Student: How does a nanobody grip a largely helical surface where greasy side chains lie among lysines and glutamates? The target is a DUF309 domain-containing protein from Nitratiruptoraceae.

Target sequence: MKALQEFIDLIKKEQFYEAHEVLEEIWFPRRKSKDVYILVLKGFINASVALELRRLGRVENAKKVWQNYLKYKVLINECKEPFFERTAKFLDSCYDKYLS

Starting nanobody, numbered sequentially along the chain: EVQLVESGGGVVQPGGSLRLSCAASGFTIETYIMYWYRQAAGIERELIASIYKGGSTGYVDSVKGRFTISRDNSENTMYLQMNSLRAEDTGLYYCAAEEDTDIAVDYDGGNLYWGQGTLVTVSS

Modelled complex:
């Protein structure tokens, strides 16, 4: 998915706020969907927001928002989207890097 | 008033099985997102499984293939079937519930309802 590649590229540049906007444009029109695909995108949005909050020094809020990502990440198994698993592994490594 | 009551915990040998129950009152579990968390001594509570209002389920890697989350909407009860139990599965198991919302990010981490937990001990 082109939007997921753009999301990853922005995260690599530490443009976390911009990254969440890319996915929110897809998620928002479909936000009431029961589609697991859309739920996982919500998870990635929360991951990027958590990274931004951490960068801004909002450590407790970052941890709380990261928990929201974790709640949706477990649904990736139902999507059968290899790019979602790759994205989650990348985000996990980014969060660990910035928290440690 | 929303209440969640876990049951089914106990002592089991490695390789054994247990089935946990989470009886809900004050809301209809079909319309909520339901979770199982566990907490080992000295460690933060961790998410292990979820079931969404549409019936989709998710698991963390450490329990995939061994644990199965399910629900019975007519009994307003969620279950966790735990097979091939290991010593590292020992801990206090909590069910949790959350209303699904239309907001992208809840900066306070959401409003989860929690049960009091049921203890699982896997002992050789």

Tutor: It has to cover the nonpolar patches while giving buried polar groups partners. Every structure and binding effect here is computed, a model's judgment of the interface rather than a measurement.

Student: What does p.Val105Ala do in CDR3?

Tutor: It ranks about the same, so the starting design remains the incumbent. Valine rests against target Asn46, Val49 and Val65, while alanine reaches only Val49. New contacts from binder Ala104 and Gly109 may compensate.

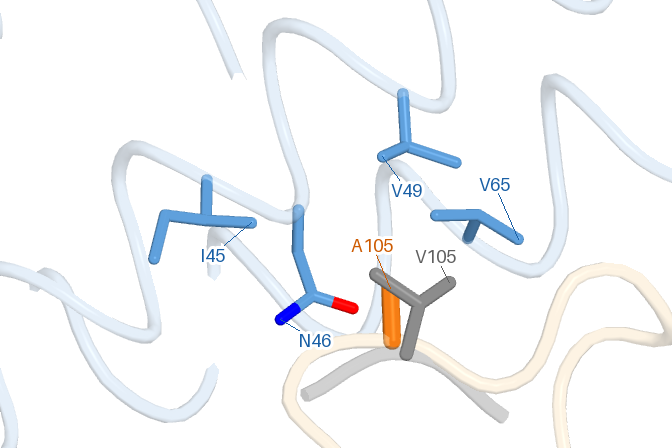
Mutation p.Val105Ala, with the old side chain gray, the new one orange, and target Ile45, Asn46, Val49 and Val65 blue. Throughout, dashed lines are the polar contacts of just the one model drawn; a bond that most other predictions lack is treated as absent in the text.

Student: And p.Tyr52Ile, in CDR2?

Tutor: This mutant is predicted to bind far more tightly and becomes the incumbent. Isoleucine keeps the packing against target Leu39 and Leu75, giving up contact with Tyr72 and a hydrogen bond to the Lys71 backbone. Binder Glu98 now bonds to target Tyr72, and binder Ile33 meets target Leu39. The leucine patch may prefer a wholly nonpolar partner.

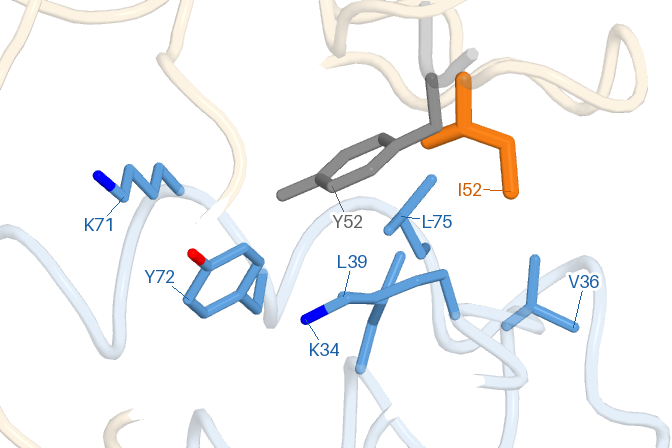
Mutation p.Tyr52Ile with target Leu39, Lys71, Tyr72 and Leu75.

Student: What about p.Asp108Asn in CDR3?

Tutor: Predicted binding is essentially unchanged, and aspartate stays. Either residue only grazes target Lys64, so the charge seems to matter little.

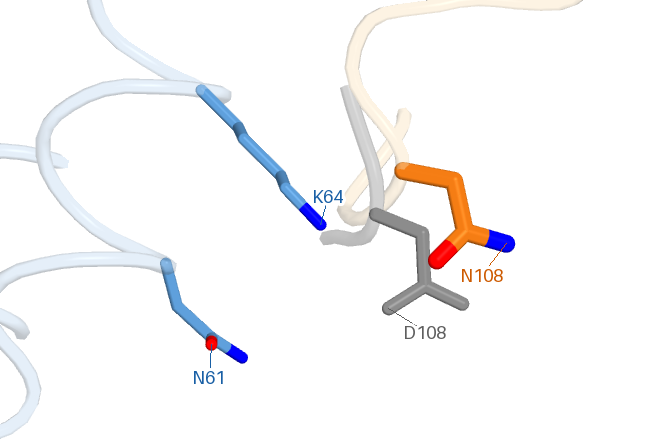
Mutation p.Asp108Asn with target Asn61 and Lys64.

Student: How does p.Ala104Ser fare in that loop?

Tutor: It ranks about level and is not kept. Serine retains the contact with target Trp27 and the backbone hydrogen bond to Asn46, adding a bond to Glu24. That bond may merely repay the cost of shedding water.

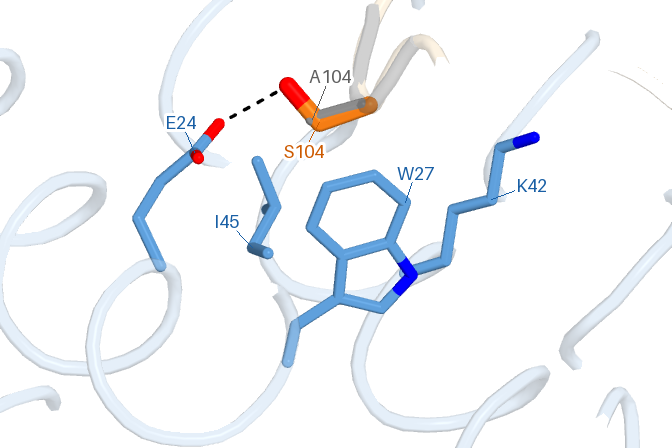
Mutation p.Ala104Ser with target Glu24, Trp27, Lys42 and Ile45.

Student: What of p.Ile52Phe + p.Ala104Ser + p.Asp106Ser, spanning CDR2 and CDR3?

Tutor: The combination is predicted to improve binding, and all three carry forward. Phe52 reaches target Tyr72 as well as both leucines, and Ser104 bonds to target Glu24. Binder position 106 stays at the fringe of the interface. The ring's extra packing is a plausible contributor, but no single mutation can take the credit.

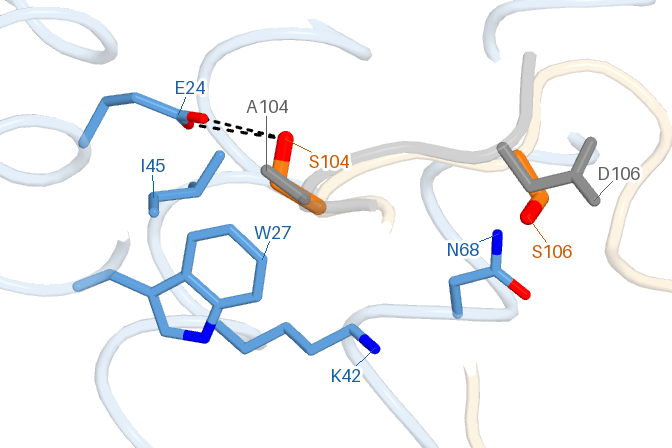
Mutations p.Ala104Ser + p.Asp106Ser with target Glu24, Trp27 and Asn68.

Student: And p.Ser50Ile in CDR2?

Tutor: It ranks far lower, so serine stays. The serine hydrogen-bonds to the backbone of target Lys71, whereas isoleucine merely brushes Lys71 and Val74. Its branched hydrocarbon cannot replace that bond, which probably explains the loss.

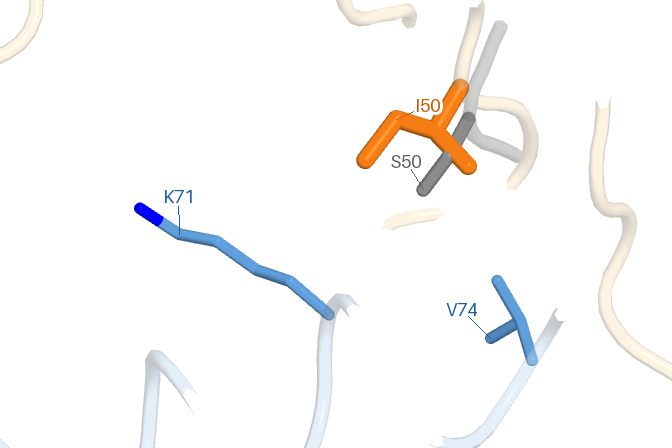
Mutation p.Ser50Ile with target Lys71 and Val74.

Student: What happens with p.Ser50Glu + p.Gly58Trp + p.Leu112Glu?

Tutor: Predicted binding is far worse, and the mutant is dropped. In the incumbent, Ser50 and CDR3's Leu112 both engage target Lys71, while CDR2's Gly58 skirts target Val74, Leu75 and Glu78. The mutant cannot be placed reliably, so crowding or buried charge is only a guess.

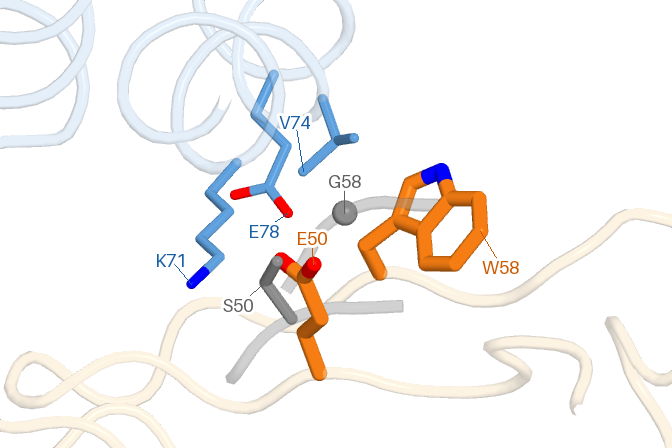
Mutations p.Ser50Glu + p.Gly58Trp with target Lys71, Val74 and Glu78.

Student: How about p.Thr31Asp + p.Glu98Asp + p.Ser104Ala, across CDR1 and CDR3?

Tutor: That mutant is predicted to bind far more weakly, and the incumbent stands. Binder position 31 has no lasting contact either way, and Asp98 keeps the salt bridge to target Lys71. However, Ala104 cannot bond to target Glu24, and binder Ser50 loses its hydrogen bond. The shorter acid might shift the fit around Lys71, but its effect is not isolated.

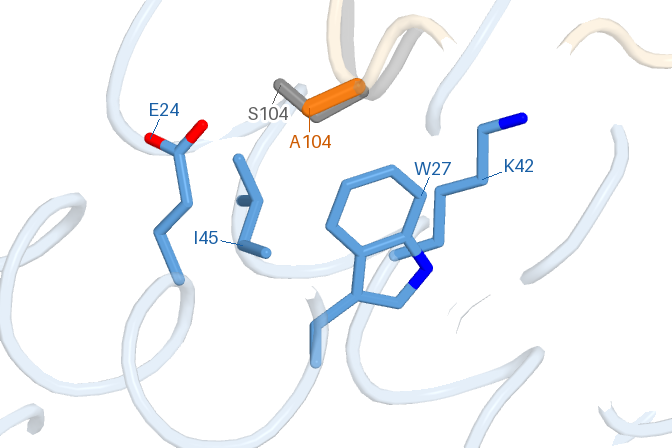
Mutation p.Ser104Ala with target Glu24, Trp27, Lys42 and Ile45.

Student: What does p.Lys53Arg do in CDR2?

Tutor: The ranking hardly moves, and lysine stays. Both residues are positive, and neither settles against the target.

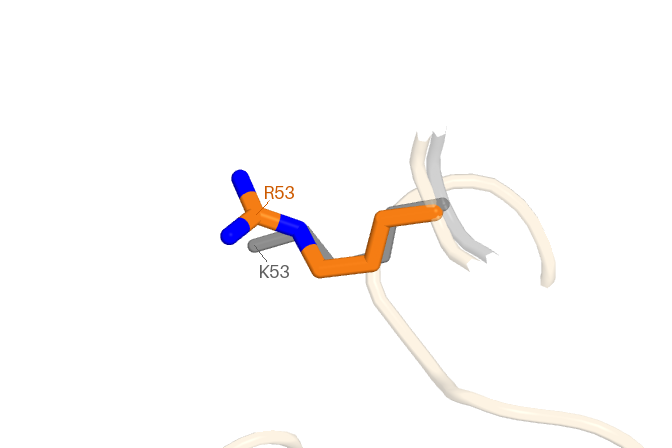
Mutation p.Lys53Arg, with no target residue near enough to draw.

Student: And p.Ile103Gly + p.Ser104Ala + p.Leu112Met, all in CDR3?

Tutor: They are predicted to impair binding and are discarded. Position 103 loses its backbone hydrogen bond to target Lys42, Ala104 trades the bond to target Glu24 for packing against Ile45, and Met112 scarcely reaches target Lys71. Glycine may loosen the loop, though the three effects cannot be separated.

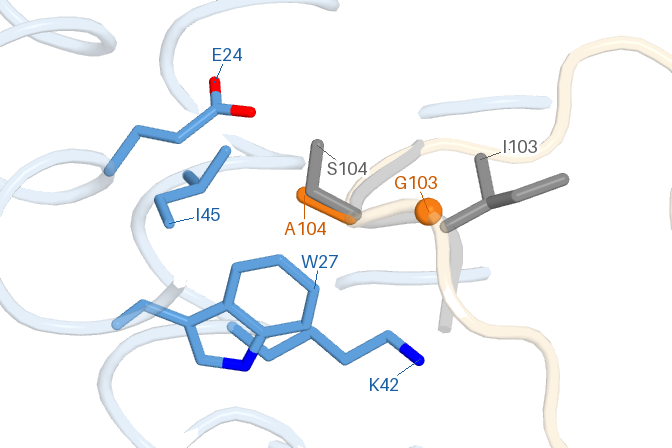
Mutations p.Ile103Gly + p.Ser104Ala with target Glu24, Trp27, Lys42 and Ile45.

Student: What does p.Asp108Asn do on the present incumbent?

Tutor: Again it ranks about the same and is not adopted. Asparagine only skims target Asn61 and Lys64, consistent with a peripheral position.

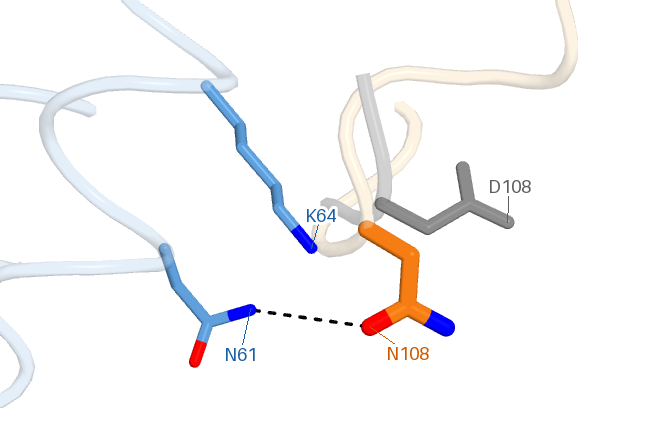
Mutation p.Asp108Asn beside target Asn61 and Lys64.

Student: And p.Ser104Gly?

Tutor: This one is predicted to bind worse, so serine remains. The backbone bond to target Asn46 survives, but the contacts with Glu24 and Trp27 go. Since alanine roughly matches serine in the earlier comparison, lost Trp27 packing or added flexibility is a likelier cause than the missing hydroxyl.

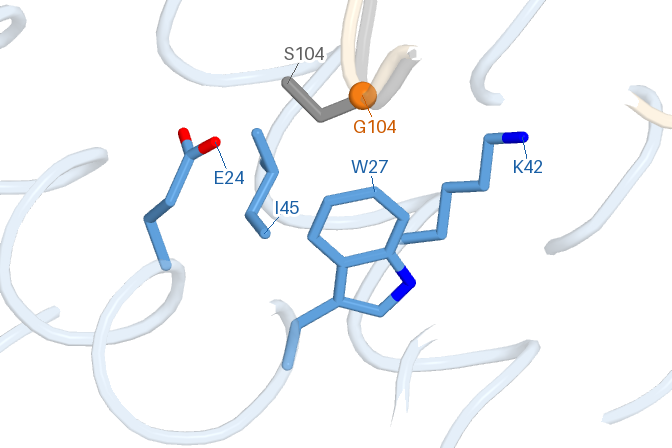
Mutation p.Ser104Gly with target Glu24, Trp27, Lys42 and Ile45.

Student: How does p.Ser56Tyr fare in CDR2?

Tutor: It ranks lower and is set aside. Serine hardly engages the target, while tyrosine lies against target Asp35, Val36 and Glu78, and binder Thr57 gains hydrogen bonding to that glutamate. Yet binder Ser50 loses its bond to target Lys71, suggesting that the ring displaces a more useful interaction.

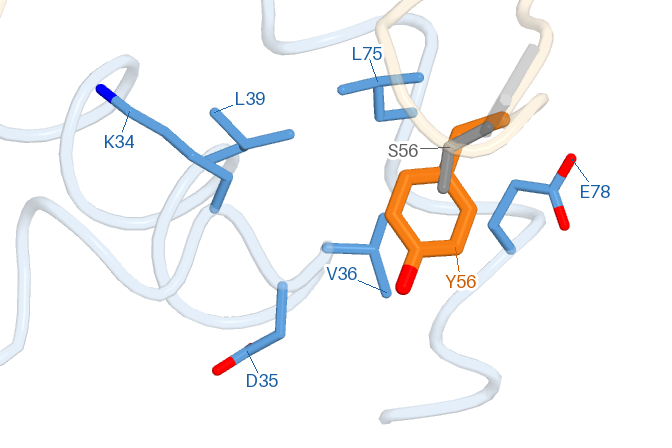
Mutation p.Ser56Tyr with target Asp35, Val36 and Glu78.

Student: What about p.Leu112Ala?

Tutor: There is no appreciable change in predicted binding, and leucine is retained. Alanine gives up the packing against target Lys71, but binder Asn111 gains a hydrogen bond to that lysine, perhaps making up the difference.

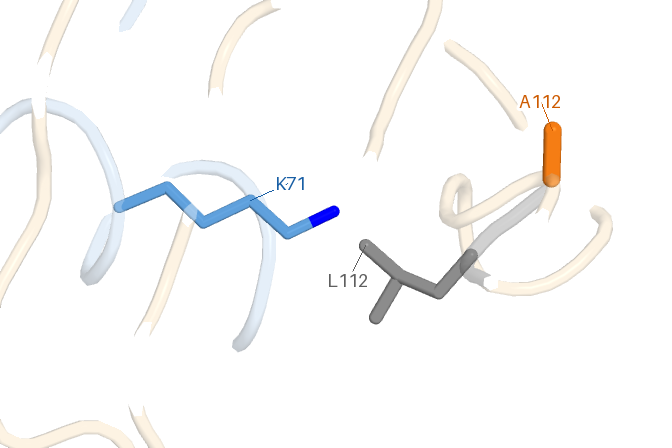
Mutation p.Leu112Ala with target Lys71.

Student: And p.Tyr59Lys in CDR2?

Tutor: It is predicted to bind better and becomes the incumbent. Both residues make the same backbone hydrogen bond to target Asn77, and the binder's framework Lys64 loses contact with that asparagine. These contacts do not explain the gain.

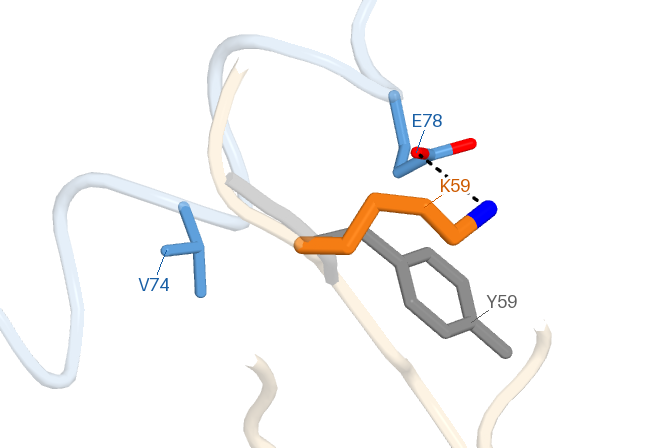
Mutation p.Tyr59Lys with target Val74 and Glu78.

Student: What does p.Asp100Asn do in CDR3?

Tutor: It is predicted to impair binding severely, so aspartate stays. The salt bridge to target Lys42 dwindles to a glancing contact, and binder Ser50, Asp61 and Tyr107 lose hydrogen bonds, though new contacts form elsewhere. Asparagine is similar in size but neutral, which points to the charge as the important feature.

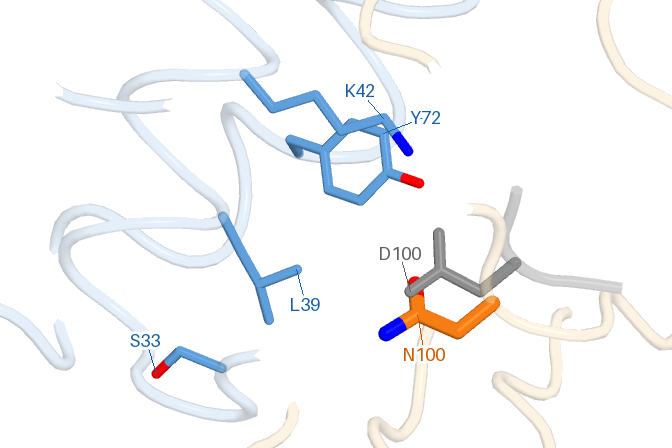
Mutation p.Asp100Asn with target Ser33, Leu39, Lys42 and Tyr72.

Student: How about p.Phe52Tyr?

Tutor: The mutant ranks far lower, and phenylalanine stays. Tyrosine holds on to target Leu39 but loses Tyr72 and Leu75, while binder Ser50 and Leu112 let go of target Lys71. Only a hydroxyl is added, so this patch apparently accommodates it poorly, in keeping with the isoleucine result.

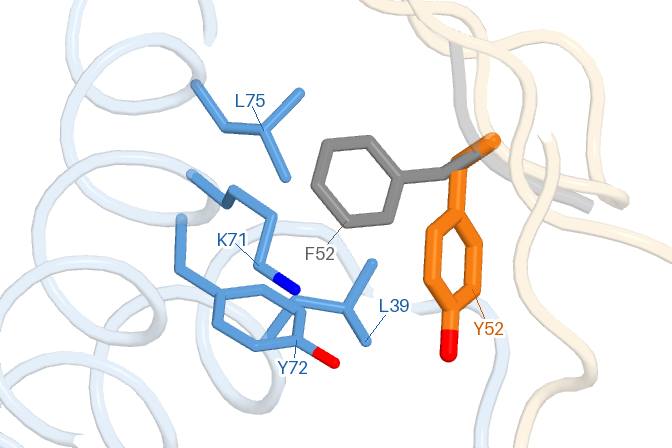
Mutation p.Phe52Tyr with target Leu39, Lys71, Tyr72 and Leu75.

Student: And p.Ser104Tyr?

Tutor: It is predicted to bind more weakly and is not kept. Tyrosine spreads across target His20, Glu24, Trp27 and Ile45, hydrogen-bonding to His20 in place of Glu24. The wider contact does not account for the drop, though the bulk may strain the loop.

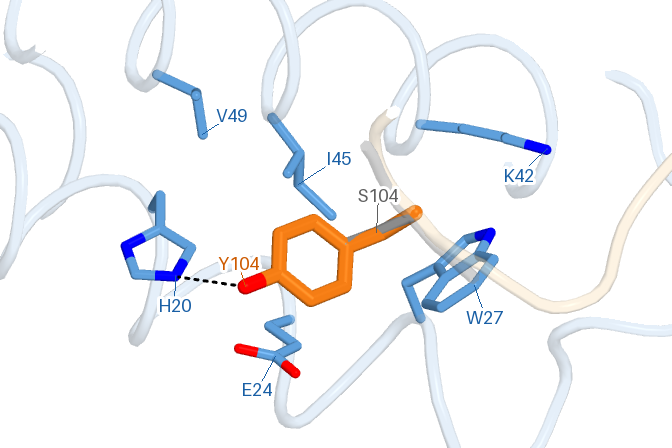
Mutation p.Ser104Tyr with target His20, Glu24, Trp27 and Ile45.

Student: Which design ranks highest overall?

Tutor: The one carrying p.Tyr52Phe + p.Tyr59Lys + p.Ala104Ser + p.Asp106Ser. It is predicted to bind far better than the start, with a confidently modelled interface.

Final sequence: EVQLVESGGGVVQPGGSLRLSCAASGFTIETYIMYWYRQAAGIERELIASIFKGGSTGKVDSVKGRFTISRDNSENTMYLQMNSLRAEDTGLYYCAAEEDTDISVSYDGGNLYWGQGTLVTVSS

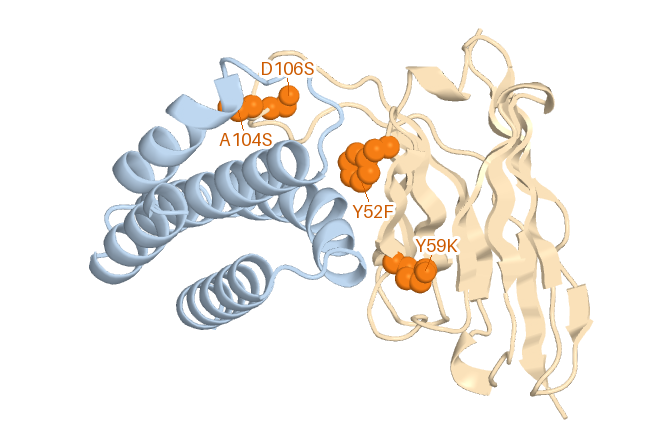
The final complex, with the target pale blue, the binder pale orange and side chains that differ from the start as orange spheres.

Student: So what does this target want from a binder?

Tutor: In CDR2, the predictions favor phenylalanine or isoleucine at 52 against target Leu39 and Leu75, and a small hydrogen-bonding serine at 50 for the target's Lys71 backbone. They also prefer lysine to tyrosine at 59, for unclear reasons.

In CDR3, they favor an acid at 100 facing target Lys42, and serine or alanine at 104 against target Trp27. Binder Glu98 pairs with target Lys71, and binder Tyr107 covers target Val49 and Leu53, though neither is mutated alone. Binder positions 53, 105, 108 and 112 tolerate the single mutations tried.

The predictions argue against tyrosine at 52, 56 or 104, isoleucine at 50, glycine at 104 and neutralizing Asp100. Preserving the fit around the target's lysines and leucine patch appears to matter more than adding contact.